Designing a minibinder against a DpnII-like domain

A phenylalanine stands out at this site as the only strand residue on a surface otherwise built from helices and loops. It belongs to our target, a bacterial protein containing a type II restriction endonuclease DpnII-like domain.

Target sequence: MKETGLFNLLENHIINNLVDYVTGVEVGMDTNGRKNRTGDAMEDLVESYLIKHGLIKNVTYFKEMKKTEIENKFNINLNCISNQGKTEKRFDFVIYTNNHVYACECNFYGSNGSKLNETARSYKNIALEAQNLKNFTFVWFTDGIGWNAAKHNLEETFDVLDTMYNLNDLDNGVIDKLLNPIKL

Starting sequence of the 71-residue minibinder: SEERRRELLRRAEALYSDLLDNAPRALRELFQMSQDEAVTDAEWQRVVREKKQTLRSYLAELLEIIEEMRQ

Structure prediction before any mutation:
């Protein structure tokens, strides 16, 4: 049984995404060459892993999505997420598969992790609030010399946030495990 | 012919898979080099150019296959 018409639709979609993807990767390569701009490089690297594992931009993953945009697009109630009257919380990535939202933040801490403790407290609060949501998971991708030096002091965050991953985890396929928690 | 089209599709899927595997690896390699103080700017630029050329090569071949399949 042949799906020639379906293949033509996939072919056109692949072409548009491919050129954009290679362009984005080349921009990421230039960003990595600027040692003082590692935050953008971390986001580009995470995005490349999302695409490698079969996610499609603006279909199954989205960038810089506000809480209110998530609620409207995926018809999910996020009122319990701490915004204290604000509706402007923005996540670096949002993944939507199997009627489940994964809201992701990405950080890289080079030689200096000066805001790491405040970020960790903020993400602990999001993780605690999300425990009551059945179709929503908060995810934190974090790495760097500053992160590795400071992570021992962040024991409280580890207690409430199981979905915290580094670059080694990404290279070892953690996104597949995250999105398909029952394997074999 | 249908046989030619199936061969082109198989090759396109292999190239696409290779591109998807190589892009994050190249980005991670460059990211690690950016943290290494022993790496000079000239060495950095050479590796960036090499990695870009590899990705562009995969893209160019894949686009050629897709164009042939449109016939």

Every structure and binding outcome here is predicted rather than measured. Each candidate places mutations in the working design, meaning the best binder so far, and is compared with it.

1. When introduced into the starting binder, P24I+Q35E improves predicted binding. The start cannot be placed reliably on the target. Now, on binder helix 1, I24 rests against target L45, S48 and Y49, while E35 touches target I145 and hydrogen-bonds to its backbone. Removing proline may also steady the helix, but neither mutation can be credited alone. Both are carried forward.

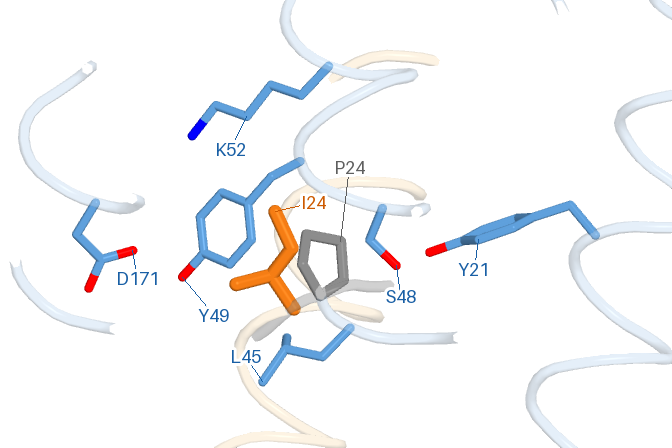
P24I near target L45, S48 and Y49, with the old side chain gray, the new one orange and target residues blue. The close-ups each come from a single predicted structure, whose polar contacts are dashed; the text counts only contacts that most of the models share.

2. Carrying L20R, the binder is predicted to bind less well than the working design. Leucine lies against target Y21, I51 and K52. Arginine keeps only Y21 of these, forming a salt bridge to target D171 and a hydrogen bond to target N172 as the binder shifts. The polar links apparently fail to repay the lost packing, and L20 stays.

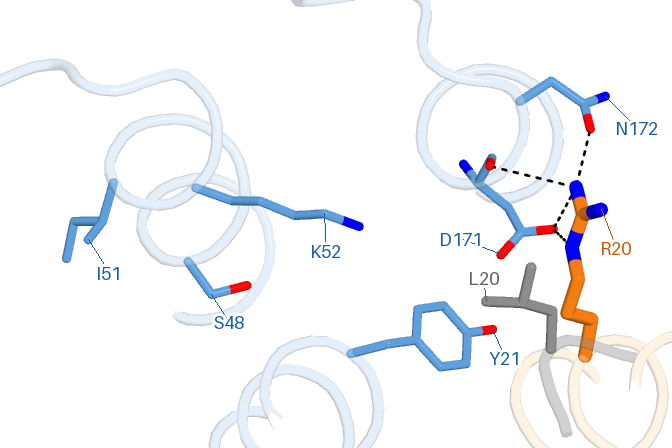
L20R among target Y21, I51, K52, D171 and N172.

3. Adding E35R should make binding weaker. Arginine still touches target I145 but loses the backbone hydrogen bond, and binder R28 loses its own to target L167. Position 35 may need a hydrogen-bond acceptor, which the arginine side chain lacks. E35 is retained.

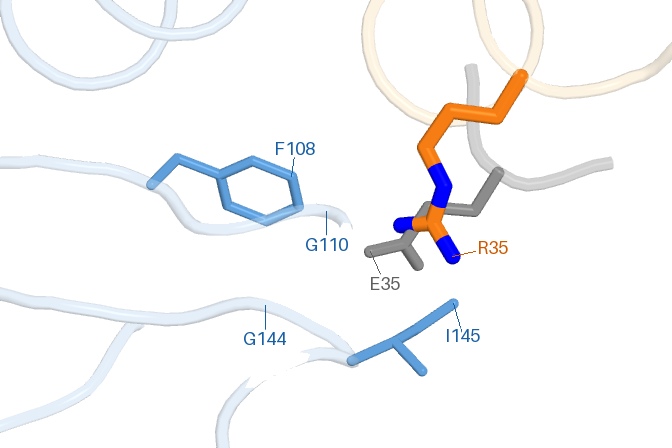
E35R beside target F108, G144 and I145.

4. For L62K, the prediction is a setback. Leucine on binder helix 2 meets target L18, whereas the lysine candidate has no dependable placement. A charge probably suits this hydrophobic contact poorly, and the leucine is kept.

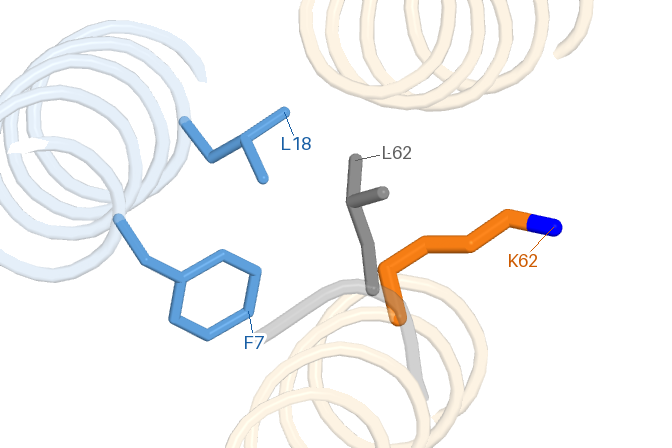
L62K with target F7 and L18.

5. In this binder, L30V has essentially no effect on modelled binding. Both side chains contact target M29, so the smaller hydrophobic group seems sufficient. The working design keeps L30.

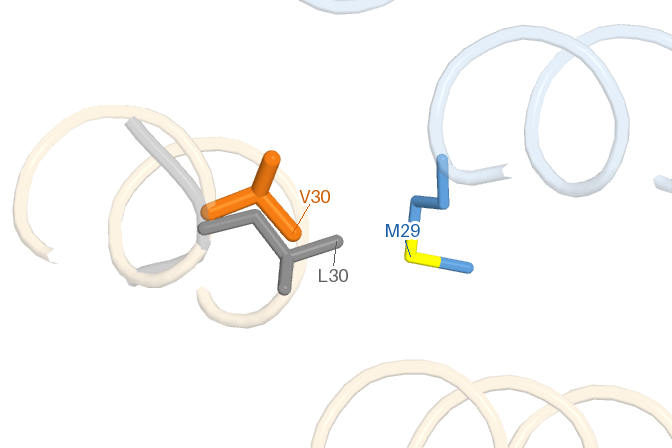
L30V next to target M29.

6. With F31E+S34T, the binder is greatly impaired in predicted binding. Beforehand, binder F31 nestles among target R37, A41, M42, L45 and F108, and binder S34 touches target R37. Afterwards, no reliable bound arrangement emerges. Losing the ring is a plausible cause, though this pair cannot separate the two effects. Neither mutation is kept.

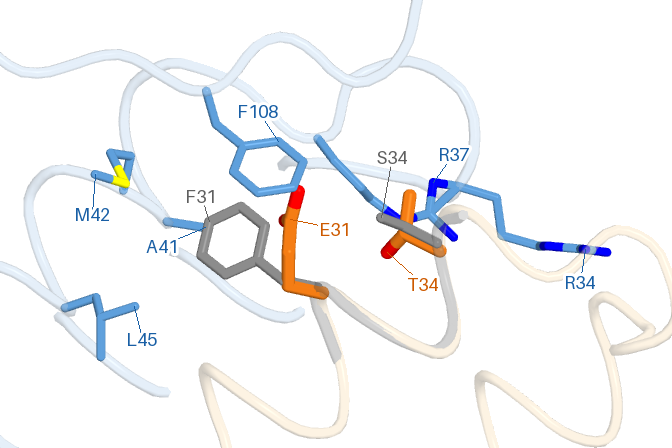
F31E+S34T laid onto the earlier design's pose, with target R37, A41, M42, L45 and F108.

7. Adding V48Q should leave binding about the same. Glutamine preserves valine's contact with target M29 and adds hydrogen bonds to that residue's backbone and to target T31. Such bonds may only repay the cost of stripping water from the amide. V48 remains.

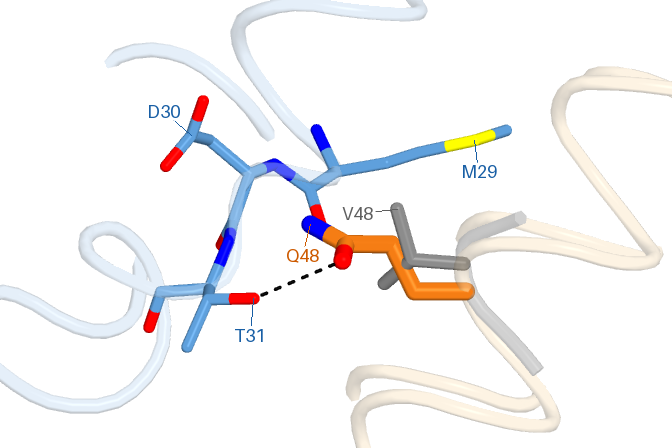
V48Q alongside target M29, D30 and T31.

8. R6N+E13K amounts to a neutral change in the prediction. Binder position 6 has no persistent target contact with either side chain. K13 gives up glutamate's contact with target F7, and binder L9 loses that partner too, suggesting that this edge contributes little. The pair is not adopted.

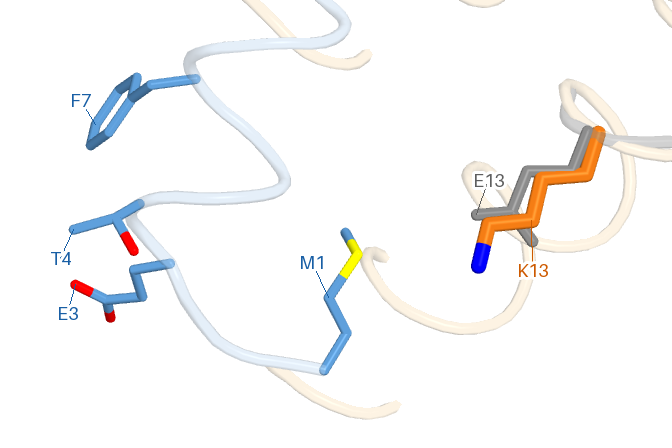
E13K near target E3, T4 and F7.

9. Introduced together, E37Q+L55F impairs computed binding. In the binder's loop, E37 only grazes target R34, and Q37 makes no lasting contact. Binder L55 brushes target V22, V25 and M29, while F55 presses against target Y21, V22 and V25. Binder L27 loses target V25, so the ring may crowd its neighbours, but the blame cannot be assigned. Both mutations are dropped.

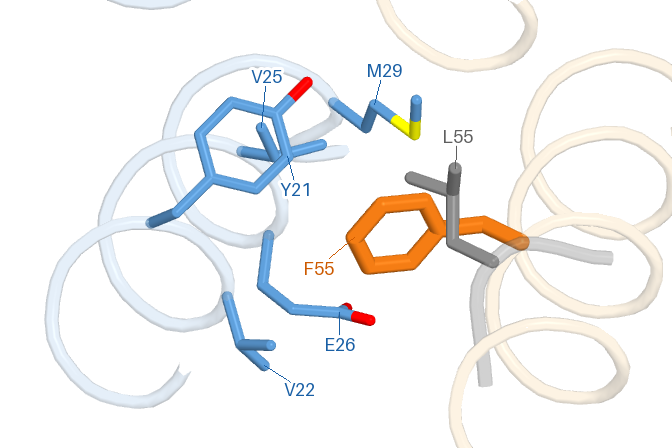
L55F among target Y21, V22, V25 and M29.

10. Carrying E35M+L62E, the binder is expected to bind more weakly than the working design. M35 lies against target F108 and I145 without glutamate's backbone hydrogen bond. E62 still reaches target L18, but sets a charge against a nonpolar side chain. Either change could be costly, and neither goes forward.

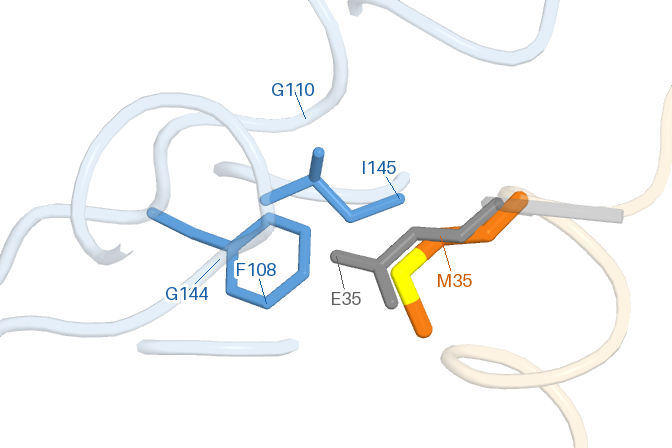
E35M beside target F108 and I145.

11. Adding E13L should make little difference to binding. Glutamate's contact with target F7 disappears, and leucine finds no steady partner. As with lysine, the identity of binder residue 13 seems unimportant. E13 stays.

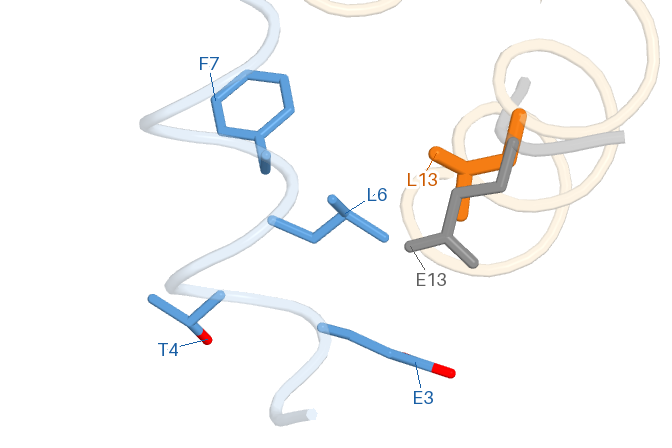
E13L near target T4, L6 and F7.

12. For F31E alone, the prediction is a large setback. The ring that contacts target R37, A41, M42, L45 and F108 is gone, and the binder can no longer be positioned with confidence. This mutation is thus damaging without S34T, probably because a carboxylate cannot replace an aromatic ring in a largely hydrophobic pocket. F31 is retained.

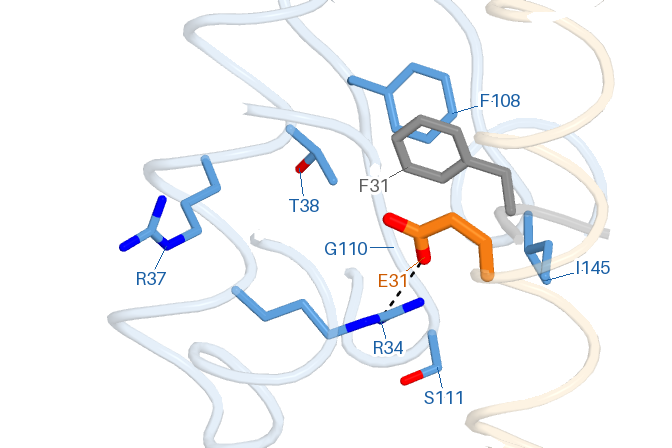
F31E with target R34, R37, T38 and F108.

13. When introduced into this binder, W44Y greatly improves predicted binding. Tryptophan leans on target R34 and R37, while tyrosine settles against target N32 and hydrogen-bonds to both its backbone and its side chain. Binder L27, F31 and L55 gain contacts with target A41, N32 and V25, respectively, although the losses include binder D41's salt bridge to target R34. The smaller ring and its hydroxyl plausibly let both helices seat better. Y44 joins the working design.

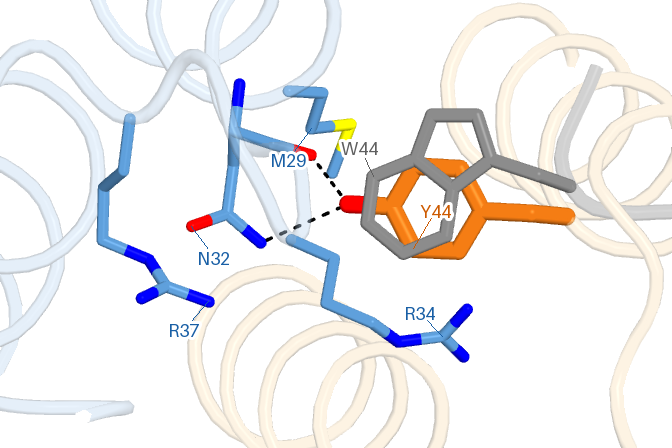
W44Y among target M29, N32, R34 and R37.

14. With L20V, the binder improves on the working design in modelled binding. Valine keeps leucine's contacts with target Y21, I51 and K52 and adds target S48, while binder I24 gains target K52. A compact, branched side chain seems to fit here better than leucine or the long, charged arginine. V20 is carried forward.

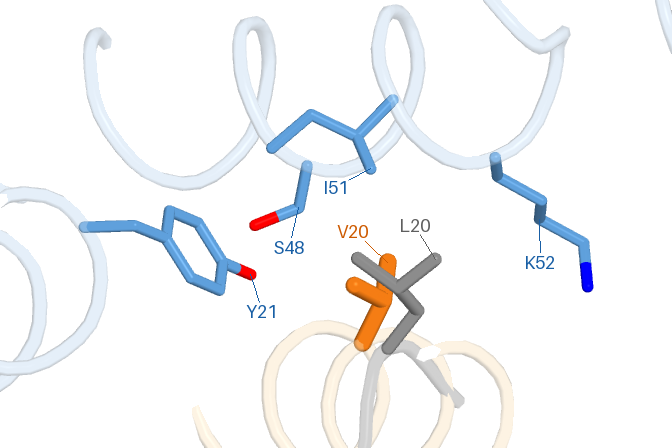
L20V with target Y21, S48, I51 and K52.

15. Adding Y16F should leave binding much as it is. Either ring rests on target L18 and I51, so the hydroxyl appears dispensable. The working design keeps Y16.

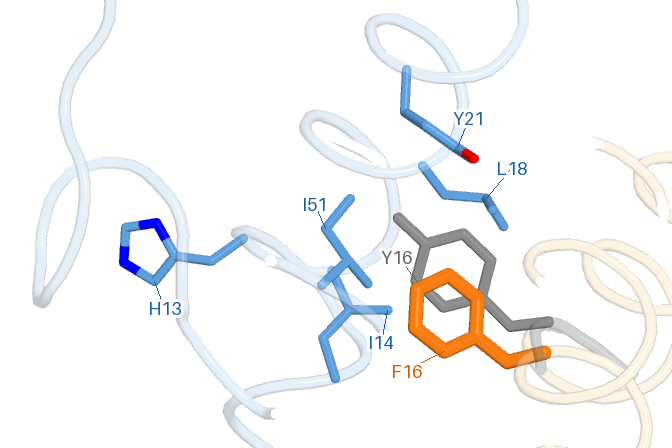
Y16F beside target L18, Y21 and I51.

16. V20A is computed to be a large setback. Alanine still touches target S48, I51 and K52 but loses target Y21. Elsewhere, binder Y44 loses its hydrogen bond to the side chain of target N32, and binder V48 parts from target M29. Alanine is probably too small, and underfilling this spot may disturb distant contacts. V20 stays.

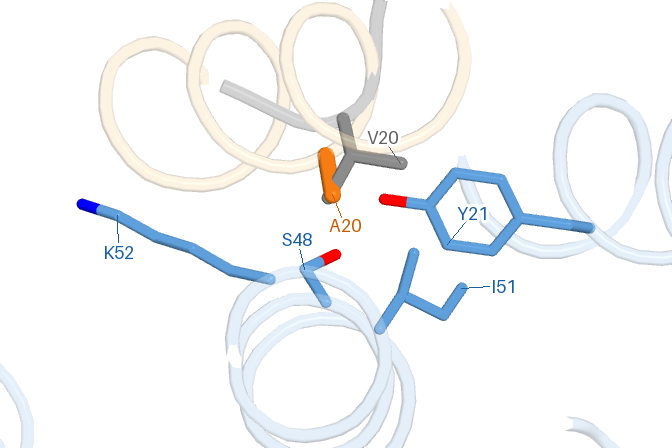
V20A with target Y21, S48, I51 and K52.

17. Introduced together, R56N+L59I greatly impairs predicted binding. Binder R56 forms a salt bridge with target E26, where N56 offers only a hydrogen bond. I59 keeps leucine's contacts with target L18 and V22, but binder L55 loses target V25 and M29. The lost charge, the altered branching or both could be responsible. Neither mutation is kept.

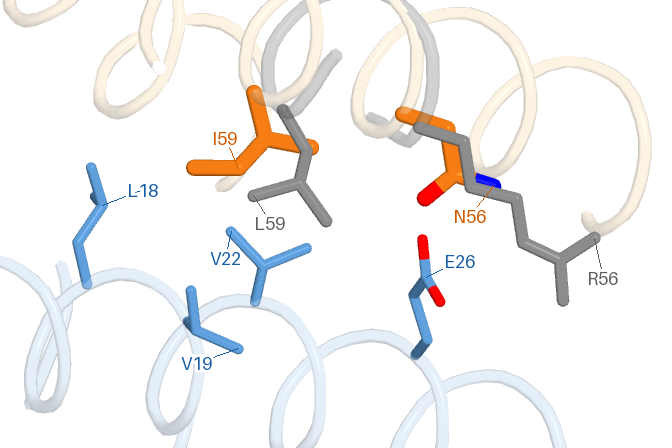
R56N+L59I facing target L18, V22 and E26.

The best design overall is candidate 14, which carries L20V+P24I+Q35E+W44Y. It is predicted to bind far better than the start, and its interface is modelled with confidence.

Final sequence: SEERRRELLRRAEALYSDLVDNAIRALRELFQMSEDEAVTDAEYQRVVREKKQTLRSYLAELLEIIEEMRQ

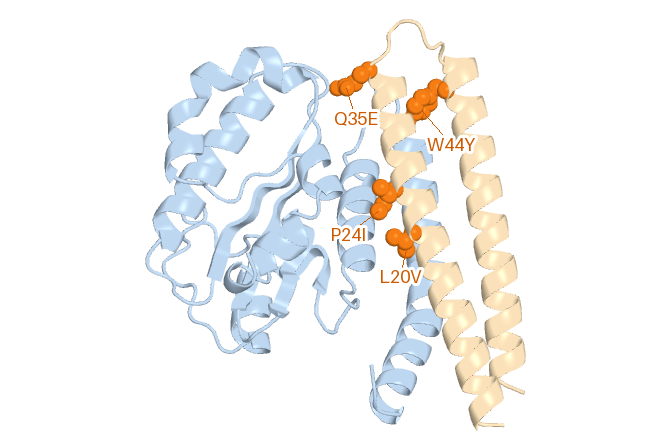
The final complex, with the target pale blue, the binder pale orange and the side chains of L20V+P24I+Q35E+W44Y as orange spheres.

What does this target want from a binder? On helix 1, the predictions favor hydrophobic side chains of fitting size: phenylalanine at 31 against target A41, M42, L45 and F108, and valine at 20 against target Y21, S48, I51 and K52. They also favor isoleucine at 24, beside target L45 and Y49, together with glutamate at 35, which bonds to the backbone of target I145.

On helix 2, they favor tyrosine at 44 for hydrogen bonds to target N32, and leucine at 62 against target L18. Binder R56, opposite target E26, and binder L59 are worth preserving, though they are tested only as a pair. Binder positions 6, 13, 16, 30 and 48 tolerate the mutations tried.

The predictions argue against glutamate at binder position 31, lysine at 62, arginine at 20 or 35, and alanine at 20, as well as the pairs E37Q+L55F and E35M+L62E. Overall, they favor a closely fitted hydrophobic face with a few well-placed polar partners over simply adding bulk or hydrogen bonds.